Refining a nanobody against the bacterial protein YhbY

YhbY is a small RNA-binding protein from bacteria. The site considered here is a surface where a strand and its neighboring loop lie beside a helix.

Target sequence: MQLAGFQRKHLKGLAHGLKPIVFVGKEGLTDPVHDAVEEALLGHELIKVRFLDFKDQRKDLAEKLAKKSQSALVGMIGHLAILYRPHPEPEHRRVELPTKKDKKEKKKDK

Starting nanobody: QVQLVETGGGLVQPGGSLRLSCTASGFTVSRHIMTWYRQAPGKQRELVAVIFGKTGYTNYTDSVRGRFTISRDNTKNMVYLQMNSLKPEDTAVYYCNVYLSDSWGQGTQVTVSS

Modelled complex:
Amino acid sequence: MQLAGFQRKHLKGLAHGLKPIVFVGKEGLTDPVHDAVEEALLGHELIKVRFLDFKDQRKDLAEKLAKKSQSALVGMIGHLAILYRPHPEPEHRRVELPTKKDKKEKKKDK
Amino acid sequence: QVQLVETGGGLVQPGGSLRLSCTASGFTVSRHIMTWYRQAPGKQRELVAVIFGKTGYTNYTDSVRGRFTISRDNTKNMVYLQMNSLKPEDTAVYYCNVYLSDSWGQGTQVTVSS
Repeated sequence: MQLAGFQRKHLKGLAHGLKPIVFVGKEGLTDPVHDAVEEALLGHELIKVRFLDFKDQRKDLAEKLAKKSQSALVGMIGHLAILYRPHPEPEHRRVELPTKKDKKEKKKDK
Repeated sequence: QVQLVETGGGLVQPGGSLRLSCTASGFTVSRHIMTWYRQAPGKQRELVAVIFGKTGYTNYTDSVRGRFTISRDNTKNMVYLQMNSLKPEDTAVYYCNVYLSDSWGQGTQVTVSS
């Protein structure tokens, strides 16, 4: 999933107040970590993942995690990775991802 | 209506143990990511532990890892925090919640002092 610059900025703003709930420890990207990321993305669409180590490898690991979960890596903030994946069912989506069309449609609906 | 009631706090000596309980009503804990937070006087509320509803994945902040255990009882709709090897820096009001909910209970006071 590719994100435009204004979309990344929007999602980073929403993520600012989030606490990370998935931690990647010294054992790396284990199956329990992947399963937890899947559940978190299905329930919340926008999450932070904390890397407890892996200083120079964090971005590569975050990209692998995003690829396996079919999510977008929104960005890195220190040891935190921000992941985004909209719920597959549009009626269950909670996080709005702005586009020119979506912004116009949202104004008309309101 | 969603309600969360924390119990089990108290005064203990360093090295002691407590088990906190969180009774949930108005929703099913096994369908959510459940959390424990704590807030010491003059400090911000901090995440302590999480338990995922579907996968059962658990995790902990570094300062409690190996000492605290989050668990749940789905038949009673309860979440627990077993706190072992307690230290004075664990002194705080402890809260349980659904991840990202802004509806907090009153919490339960834990005081670790000799």

On the target, Leu18, Lys19 and Ile21 lead into a strand carrying Val22 and Phe23, while Asp35, Ala36, Glu39, Ala40 and His44 lie on helical segments. Residues are numbered sequentially along each chain, without an antibody numbering scheme. All structures and binding outcomes here are computer predictions, not measurements. Each variant carries substitutions in the nanobody and is compared with the template, the best design up to that point.

What does G53A + L100P, in CDR2 and CDR3, do to the starting design?

Result: The variant ranks better and becomes the template. Ala53 keeps the backbone hydrogen bond that glycine makes to the target's Glu39. Pro100 only grazes the target's His44, whereas leucine rests against both it and Leu18. The binder's Asp102 gains a salt bridge to the target's Lys19, although Tyr99 loses its hydrogen bond to that residue's backbone and Ile33 loosens its contacts. The new charge pair may outweigh these losses, but neither substitution can be credited alone.

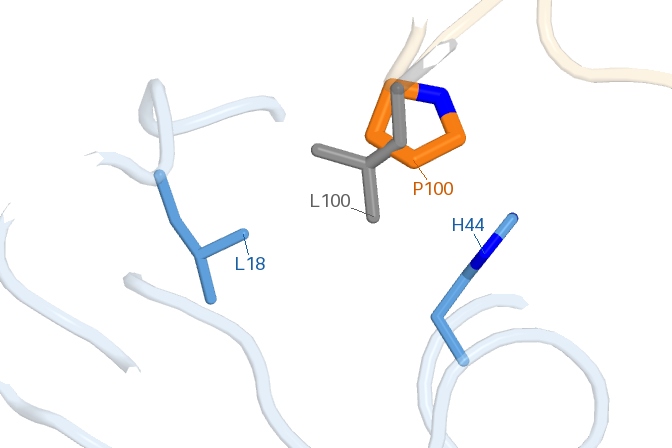
L100P near the target's Leu18 and His44, with the old side chain in gray, the new one in orange and target residues in blue. Here and below, any dashes link polar atoms that lie close in one sampled model; a bond that most other predictions lack is treated as absent in the text.

How does V50I + F52Q, both in CDR2, fare?

Result: It ranks far lower. Ile50 reaches the target's Ile21, which valine hardly meets. The binder's Phe52, however, spans the target's Ile21, Val22, Ala36, Glu39 and Ala40, while glutamine only lies against Glu39 and hydrogen bonds to the Ile21 backbone. A polar amide is probably a poor cover for this largely nonpolar patch.

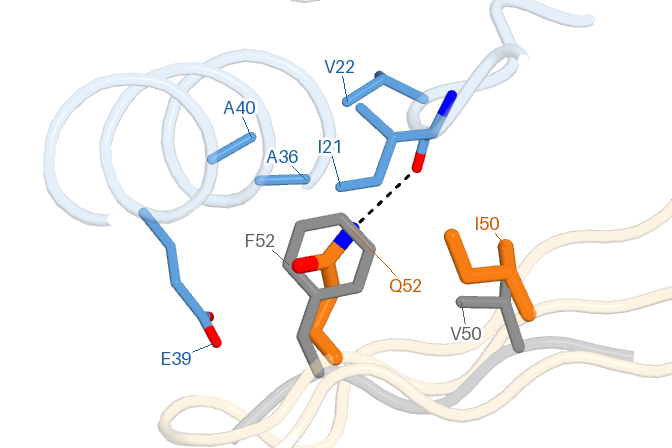
V50I + F52Q beside the target's Ile21, Val22, Ala36, Glu39 and Ala40.

What happens with I33H + Y99T, in CDR1 and CDR3?

Result: The pair is predicted to destabilize the complex greatly, and no reliable binding mode emerges. In the template, Ile33 only skims the target, while Tyr99 leans on the target's Ile21 and His44. Threonine may be too short to do the same, though histidine at 33 could share the blame.

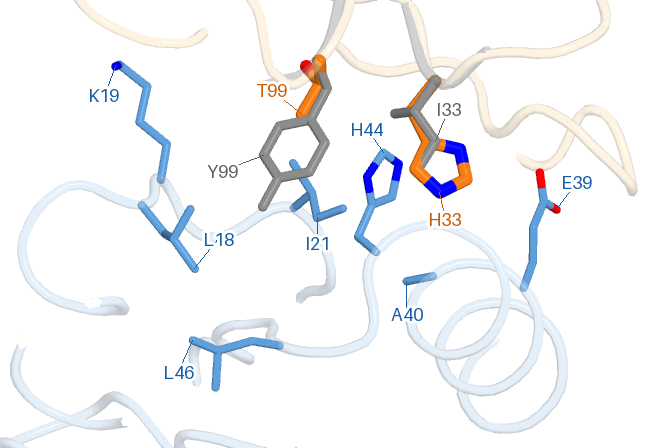
I33H + Y99T overlaid on the template's pose, near the target's Ile21, Glu39 and His44.

Where does I33T + P100N, in the same two loops, land?

Result: Far below the template. Thr33 still brushes the target's Glu39 and His44 but no longer Ile21, and Asn100 trades a faint contact with His44 for one with Leu18. The binder's Tyr99 regains its hydrogen bond to the target's Lys19, while framework Tyr37 loses contact with that lysine. Such small shifts do not readily explain the drop.

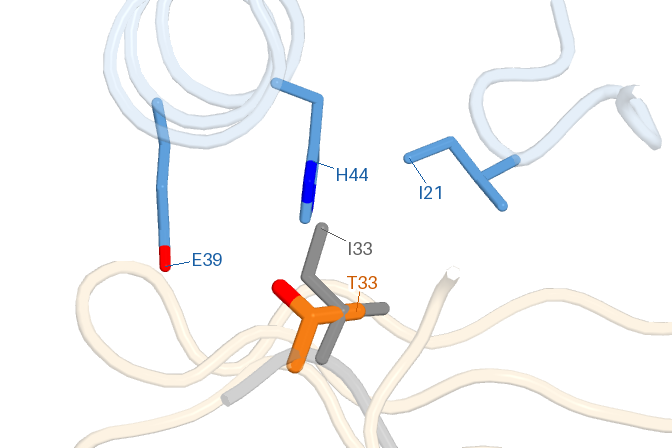
I33T near the target's Ile21, Glu39 and His44.

Consider A53L + D102R, a larger side chain in CDR2 and a charge reversal in CDR3. What follows?

Result: The variant ranks much worse. Leu53 loses the backbone hydrogen bond to the target's Glu39. Arg102 hydrogen bonds to the backbone of the target's Gly17, but the salt bridge to Lys19 is gone, as expected between like charges. The binder's Tyr37 and Thr55 also give up contacts, and either substitution could be responsible.

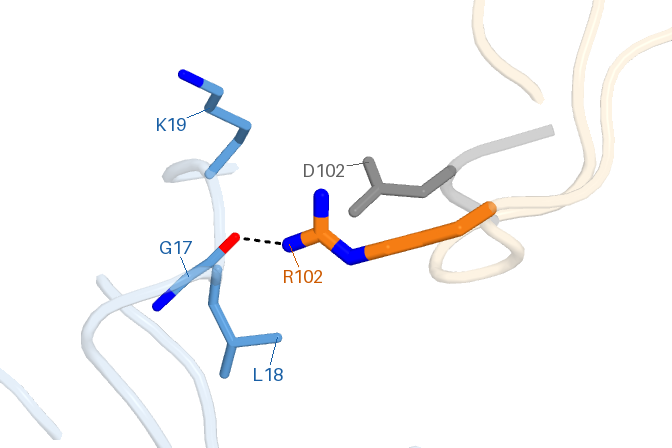
D102R near the target's Gly17, Leu18 and Lys19.

What is the effect of Y99H alone?

Result: It is predicted to destabilize the complex strongly. Histidine meets the target's Ile21 and His44 just as tyrosine does, so the contacts do not account for the loss. Its smaller, more polar ring may cover them less well.

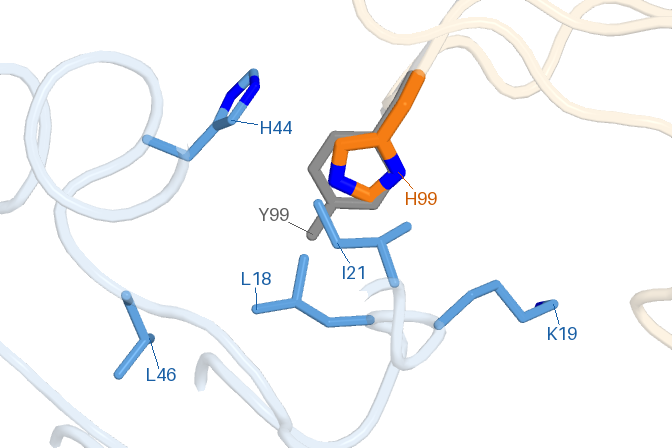
Y99H beside the target's Lys19, Ile21 and His44.

And Y99N + D102S, both in CDR3?

Result: This variant ranks far lower, with no dependable placement on the target. It removes both the ring that meets the target's Ile21 and His44 and the charge that pairs with Lys19. Small neutral polar groups seem unable to stand in for this combination.

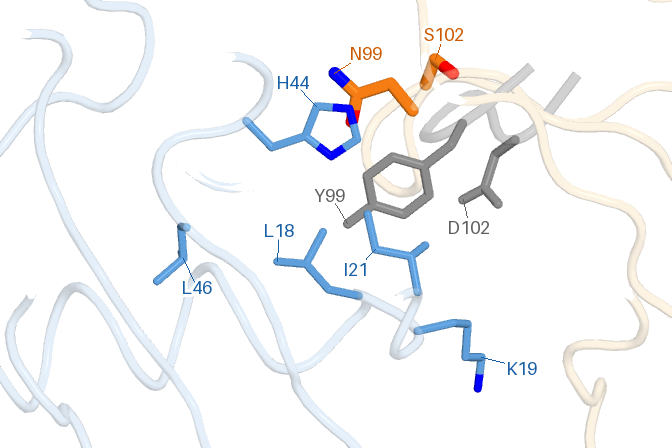
Y99N + D102S with the target's Lys19, Ile21 and His44.

How does the template respond to A53G + Y99G?

Result: The ranking falls steeply, and the binding mode becomes uncertain. Gly53 already bonds to the target's Glu39 in the starting design, so suspicion falls more on Gly99, which has no side chain to offer the target's Ile21 and His44.

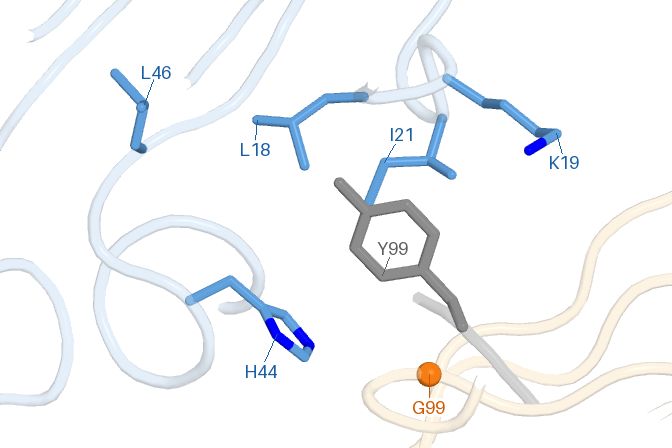
Y99G superimposed on the template's pose, near the target's Ile21, His44 and Leu46.

What about F52A + Y57F, at the aromatic positions of CDR2?

Result: The variant ranks far worse and cannot be placed with confidence. Alanine removes the ring lying between the target's strand and helix. Phenylalanine at 57 lacks the hydroxyl with which tyrosine can bond to the backbone of the target's Phe23. The cost of each cannot be separated.

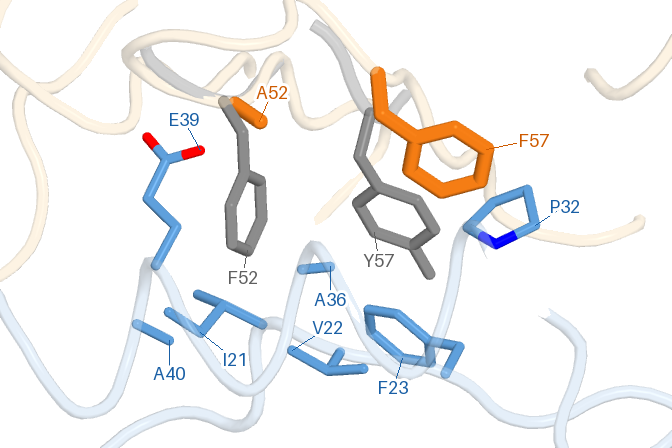
F52A + Y57F overlaid on the template's pose, by the target's Ile21, Phe23, Ala36 and Glu39.

Next is F52L + K54R, also in CDR2. How does it compare?

Result: It ranks worse. Like lysine, Arg54 lies against the target's Glu39 and makes a backbone hydrogen bond to it. Leu52 keeps the target's Ala36 and Glu39 but lets go of Ile21, Val22 and Ala40. That reduced coverage is the likelier cause, suggesting that nonpolar character alone is not enough.

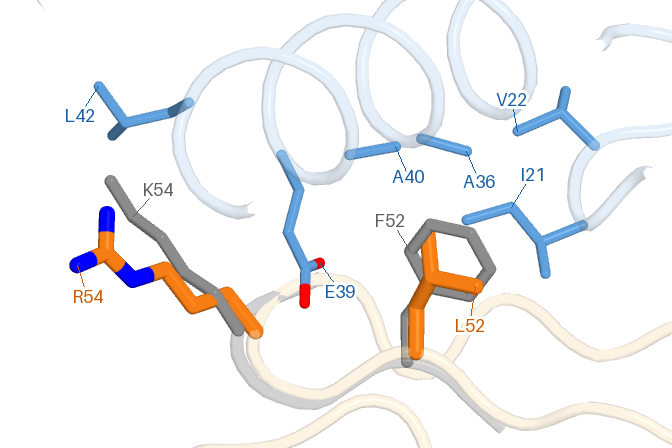
F52L + K54R beside the target's Ile21, Val22, Ala36, Glu39 and Ala40.

What does V50I do by itself?

Result: It is predicted to stabilize the complex, and this variant becomes the template. The extra carbon turns a glancing touch on the target's Ile21 into close packing, probably burying more nonpolar surface. This also points to glutamine as the liability in V50I + F52Q.

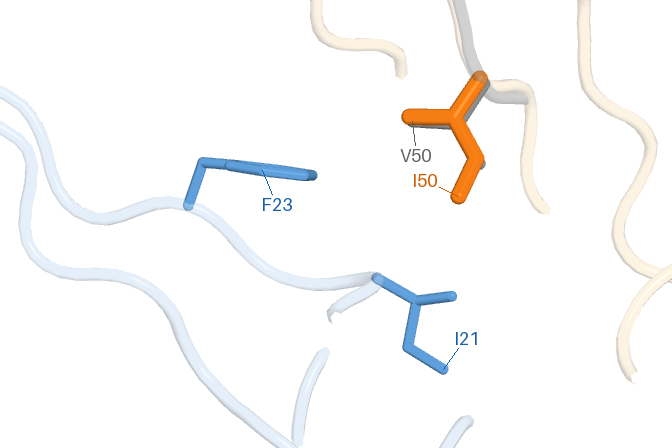
V50I near the target's Ile21 and Phe23.

How does V29I + T55S, in CDR1 and CDR2, turn out?

Result: The variant ranks higher and takes over as the template. Neither residue at 29 makes lasting contact with the target. Ser55, like threonine, rests against the target's Asp35 and hydrogen bonds to Glu39 through both backbone and side chain. The contacts are unchanged, leaving the gain unexplained and its source unassigned.

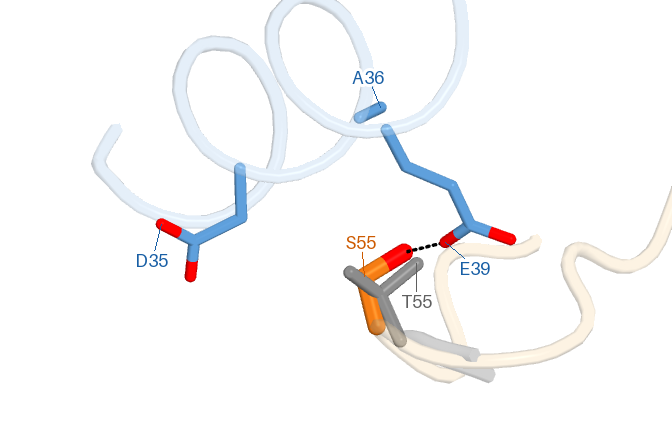
T55S beside the target's Asp35, Ala36 and Glu39.

What comes of F52V?

Result: A large predicted destabilization, with no trustworthy pose. Valine is nonpolar but short and branched, and presumably cannot stretch from the target's Ile21 and Val22 to Ala36, Glu39 and Ala40 as phenylalanine does.

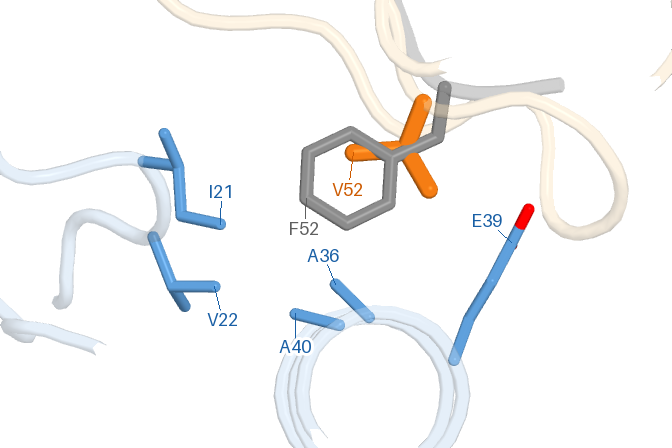
F52V with the target's Ile21, Val22, Ala36, Glu39 and Ala40.

And of F52Y, which adds a hydroxyl to the ring?

Result: It ranks far lower. Tyr52 hydrogen bonds to the backbone of the target's Ile21, but retains packing only with Ala36 and Glu39. Its neighbors shift as well: the binder's Ile50 moves from the target's Ile21 to Phe23, Ser55 leaves Asp35, and Tyr57 leaves Val22. Accommodating the hydroxyl appears to cost more than its bond returns.

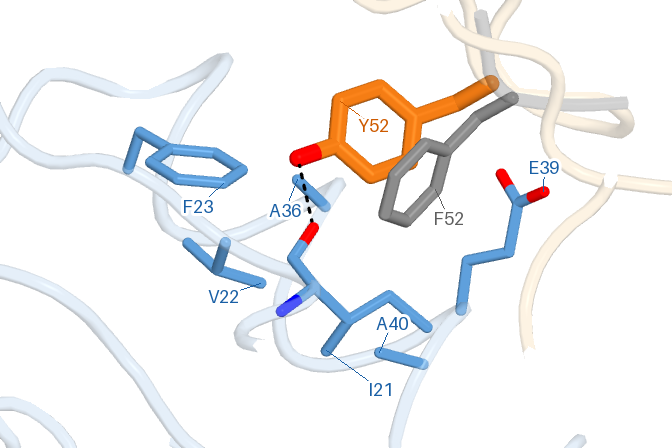
F52Y among the target's Ile21, Val22, Phe23, Ala36, Glu39 and Ala40.

How does I50V + F52Y behave, with a smaller neighbor beside the tyrosine?

Result: It too ranks far below the template. Tyr52 makes the same contacts as before, Val50 scarcely reaches the target's Ile21, and the binder's Ser55 loses its side-chain hydrogen bond to the target's Glu39. New backbone bonds from the binder's Asn59 and Tyr99 seem not to compensate.

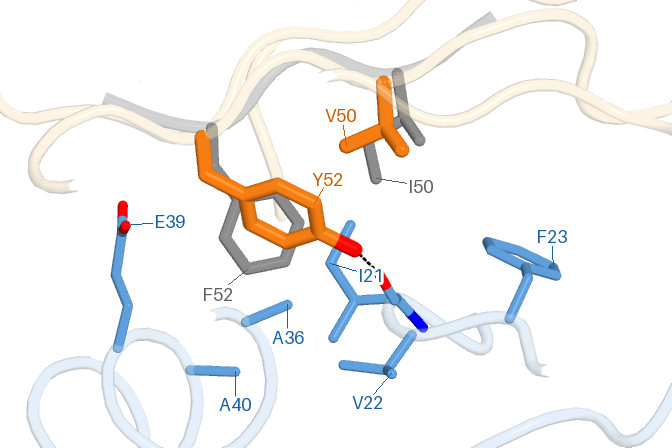
I50V + F52Y near the target's Ile21, Val22, Phe23 and Glu39.

What does N59I, further along CDR2, change?

Result: The variant ranks worse. Isoleucine meets the target's Phe23 as asparagine does, and the binder's Ile33 and Ile50 gain contacts. However, Phe52 loses the target's Val22 and Ala40, and Tyr57 also loses Val22. The branched side chain may nudge these rings from their seats.

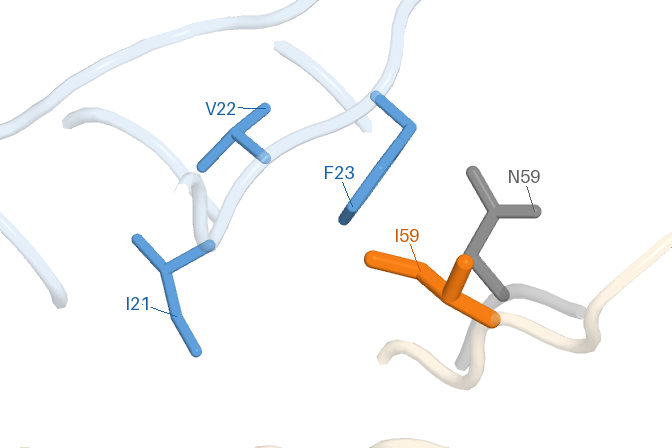
N59I near the target's Ile21, Val22 and Phe23.

Where does F52Y + P100A, in CDR2 and CDR3, stand?

Result: It ranks much lower and yields no convincing pose. Pro100 only grazes the target's His44, though alanine could make the loop more flexible. Since F52Y is very costly by itself, the part played by alanine is unknown.

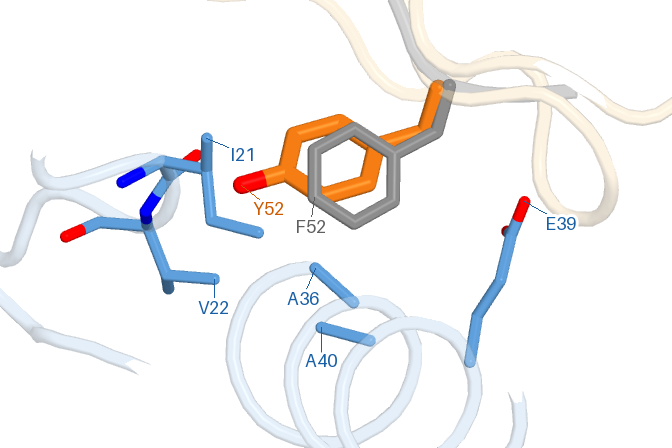
F52Y laid over the template's pose, by the target's Ile21, Val22, Ala36, Glu39 and Ala40.

What happens in CDR3 with Y99G + S101D?

Result: The pair is predicted to destabilize the complex severely. Gly99 and Asp101 both make backbone hydrogen bonds to the target's Lys19, which Ser101 only brushes, but tyrosine's packing against Ile21 and His44 is gone. The binder's Phe52, Ser55 and Tyr57 also shed contacts. The added bonds apparently cannot replace the ring.

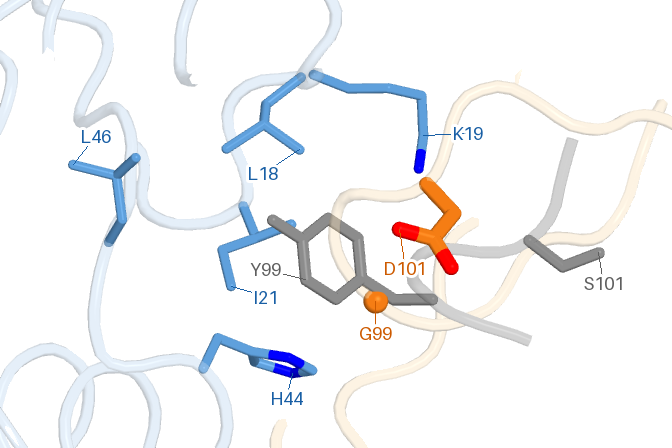
Y99G + S101D near the target's Lys19, Ile21 and His44.

How does K54S + Y99L, in CDR2 and CDR3, compare?

Result: It ranks far worse. Ser54 keeps the backbone hydrogen bond to the target's Glu39 and replaces lysine's packing with a side-chain hydrogen bond. Leu99 reaches the target's Ile21 but not His44. The missing ring is a plausible cause, though removing a positive charge beside Glu39 may contribute.

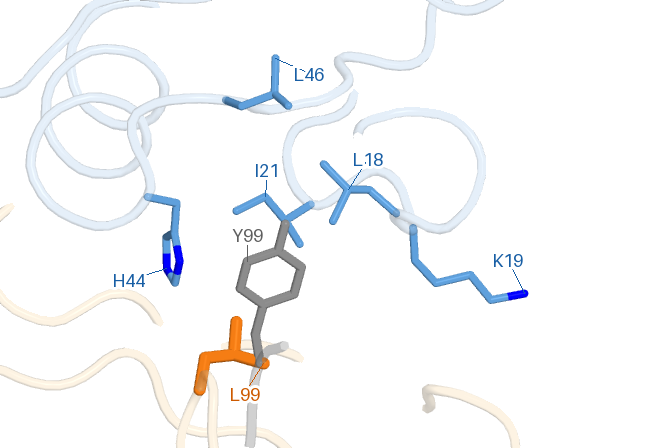
Y99L beside the target's Lys19, Ile21 and His44.

The best design overall is the template reached with V29I + T55S. It carries V29I + V50I + G53A + T55S + L100P, ranks far better than the start, and has a confidently predicted interface.

Final nanobody: QVQLVETGGGLVQPGGSLRLSCTASGFTISRHIMTWYRQAPGKQRELVAIIFAKSGYTNYTDSVRGRFTISRDNTKNMVYLQMNSLKPEDTAVYYCNVYPSDSWGQGTQVTVSS

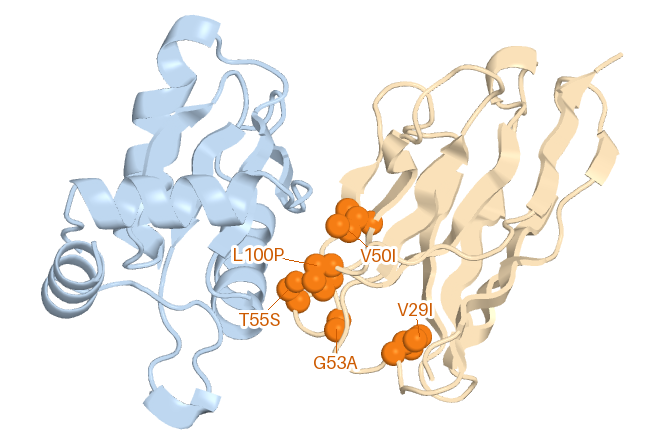
The final complex, with the target in pale blue, the binder in pale orange and side chains that differ from the start as orange spheres.

What, then, does this target want from a binder? The predictions favor phenylalanine at binder position 52, covering the target's Ile21, Val22, Ala36, Glu39 and Ala40, and tyrosine at 99, against Ile21 and His44. Every variant that replaces either ranks lower, even the conservative F52Y and Y99H. Isoleucine at binder position 50 is preferred to valine for reaching the target's Ile21.

Around this core, the best design holds the target's Glu39 with the backbone of Ala53, Lys54 and Ser55 and with the serine hydroxyl. The binder's Tyr57 bonds to the backbone of the target's Phe23, while Asn59 and framework Leu47 rest against that residue. The binder's Asp102 pairs with the target's Lys19, which framework Tyr37 also touches. Most of these supporting roles are less certain, because they are tested only in combination or not at all.

The predictions argue against shrinking the rings at binder positions 52 and 99, trading their packing for hydrogen bonds, or placing isoleucine at 59. More tentatively, they disfavor a bulky side chain at 53, a polar one at 33 and the loss of negative charge at 102.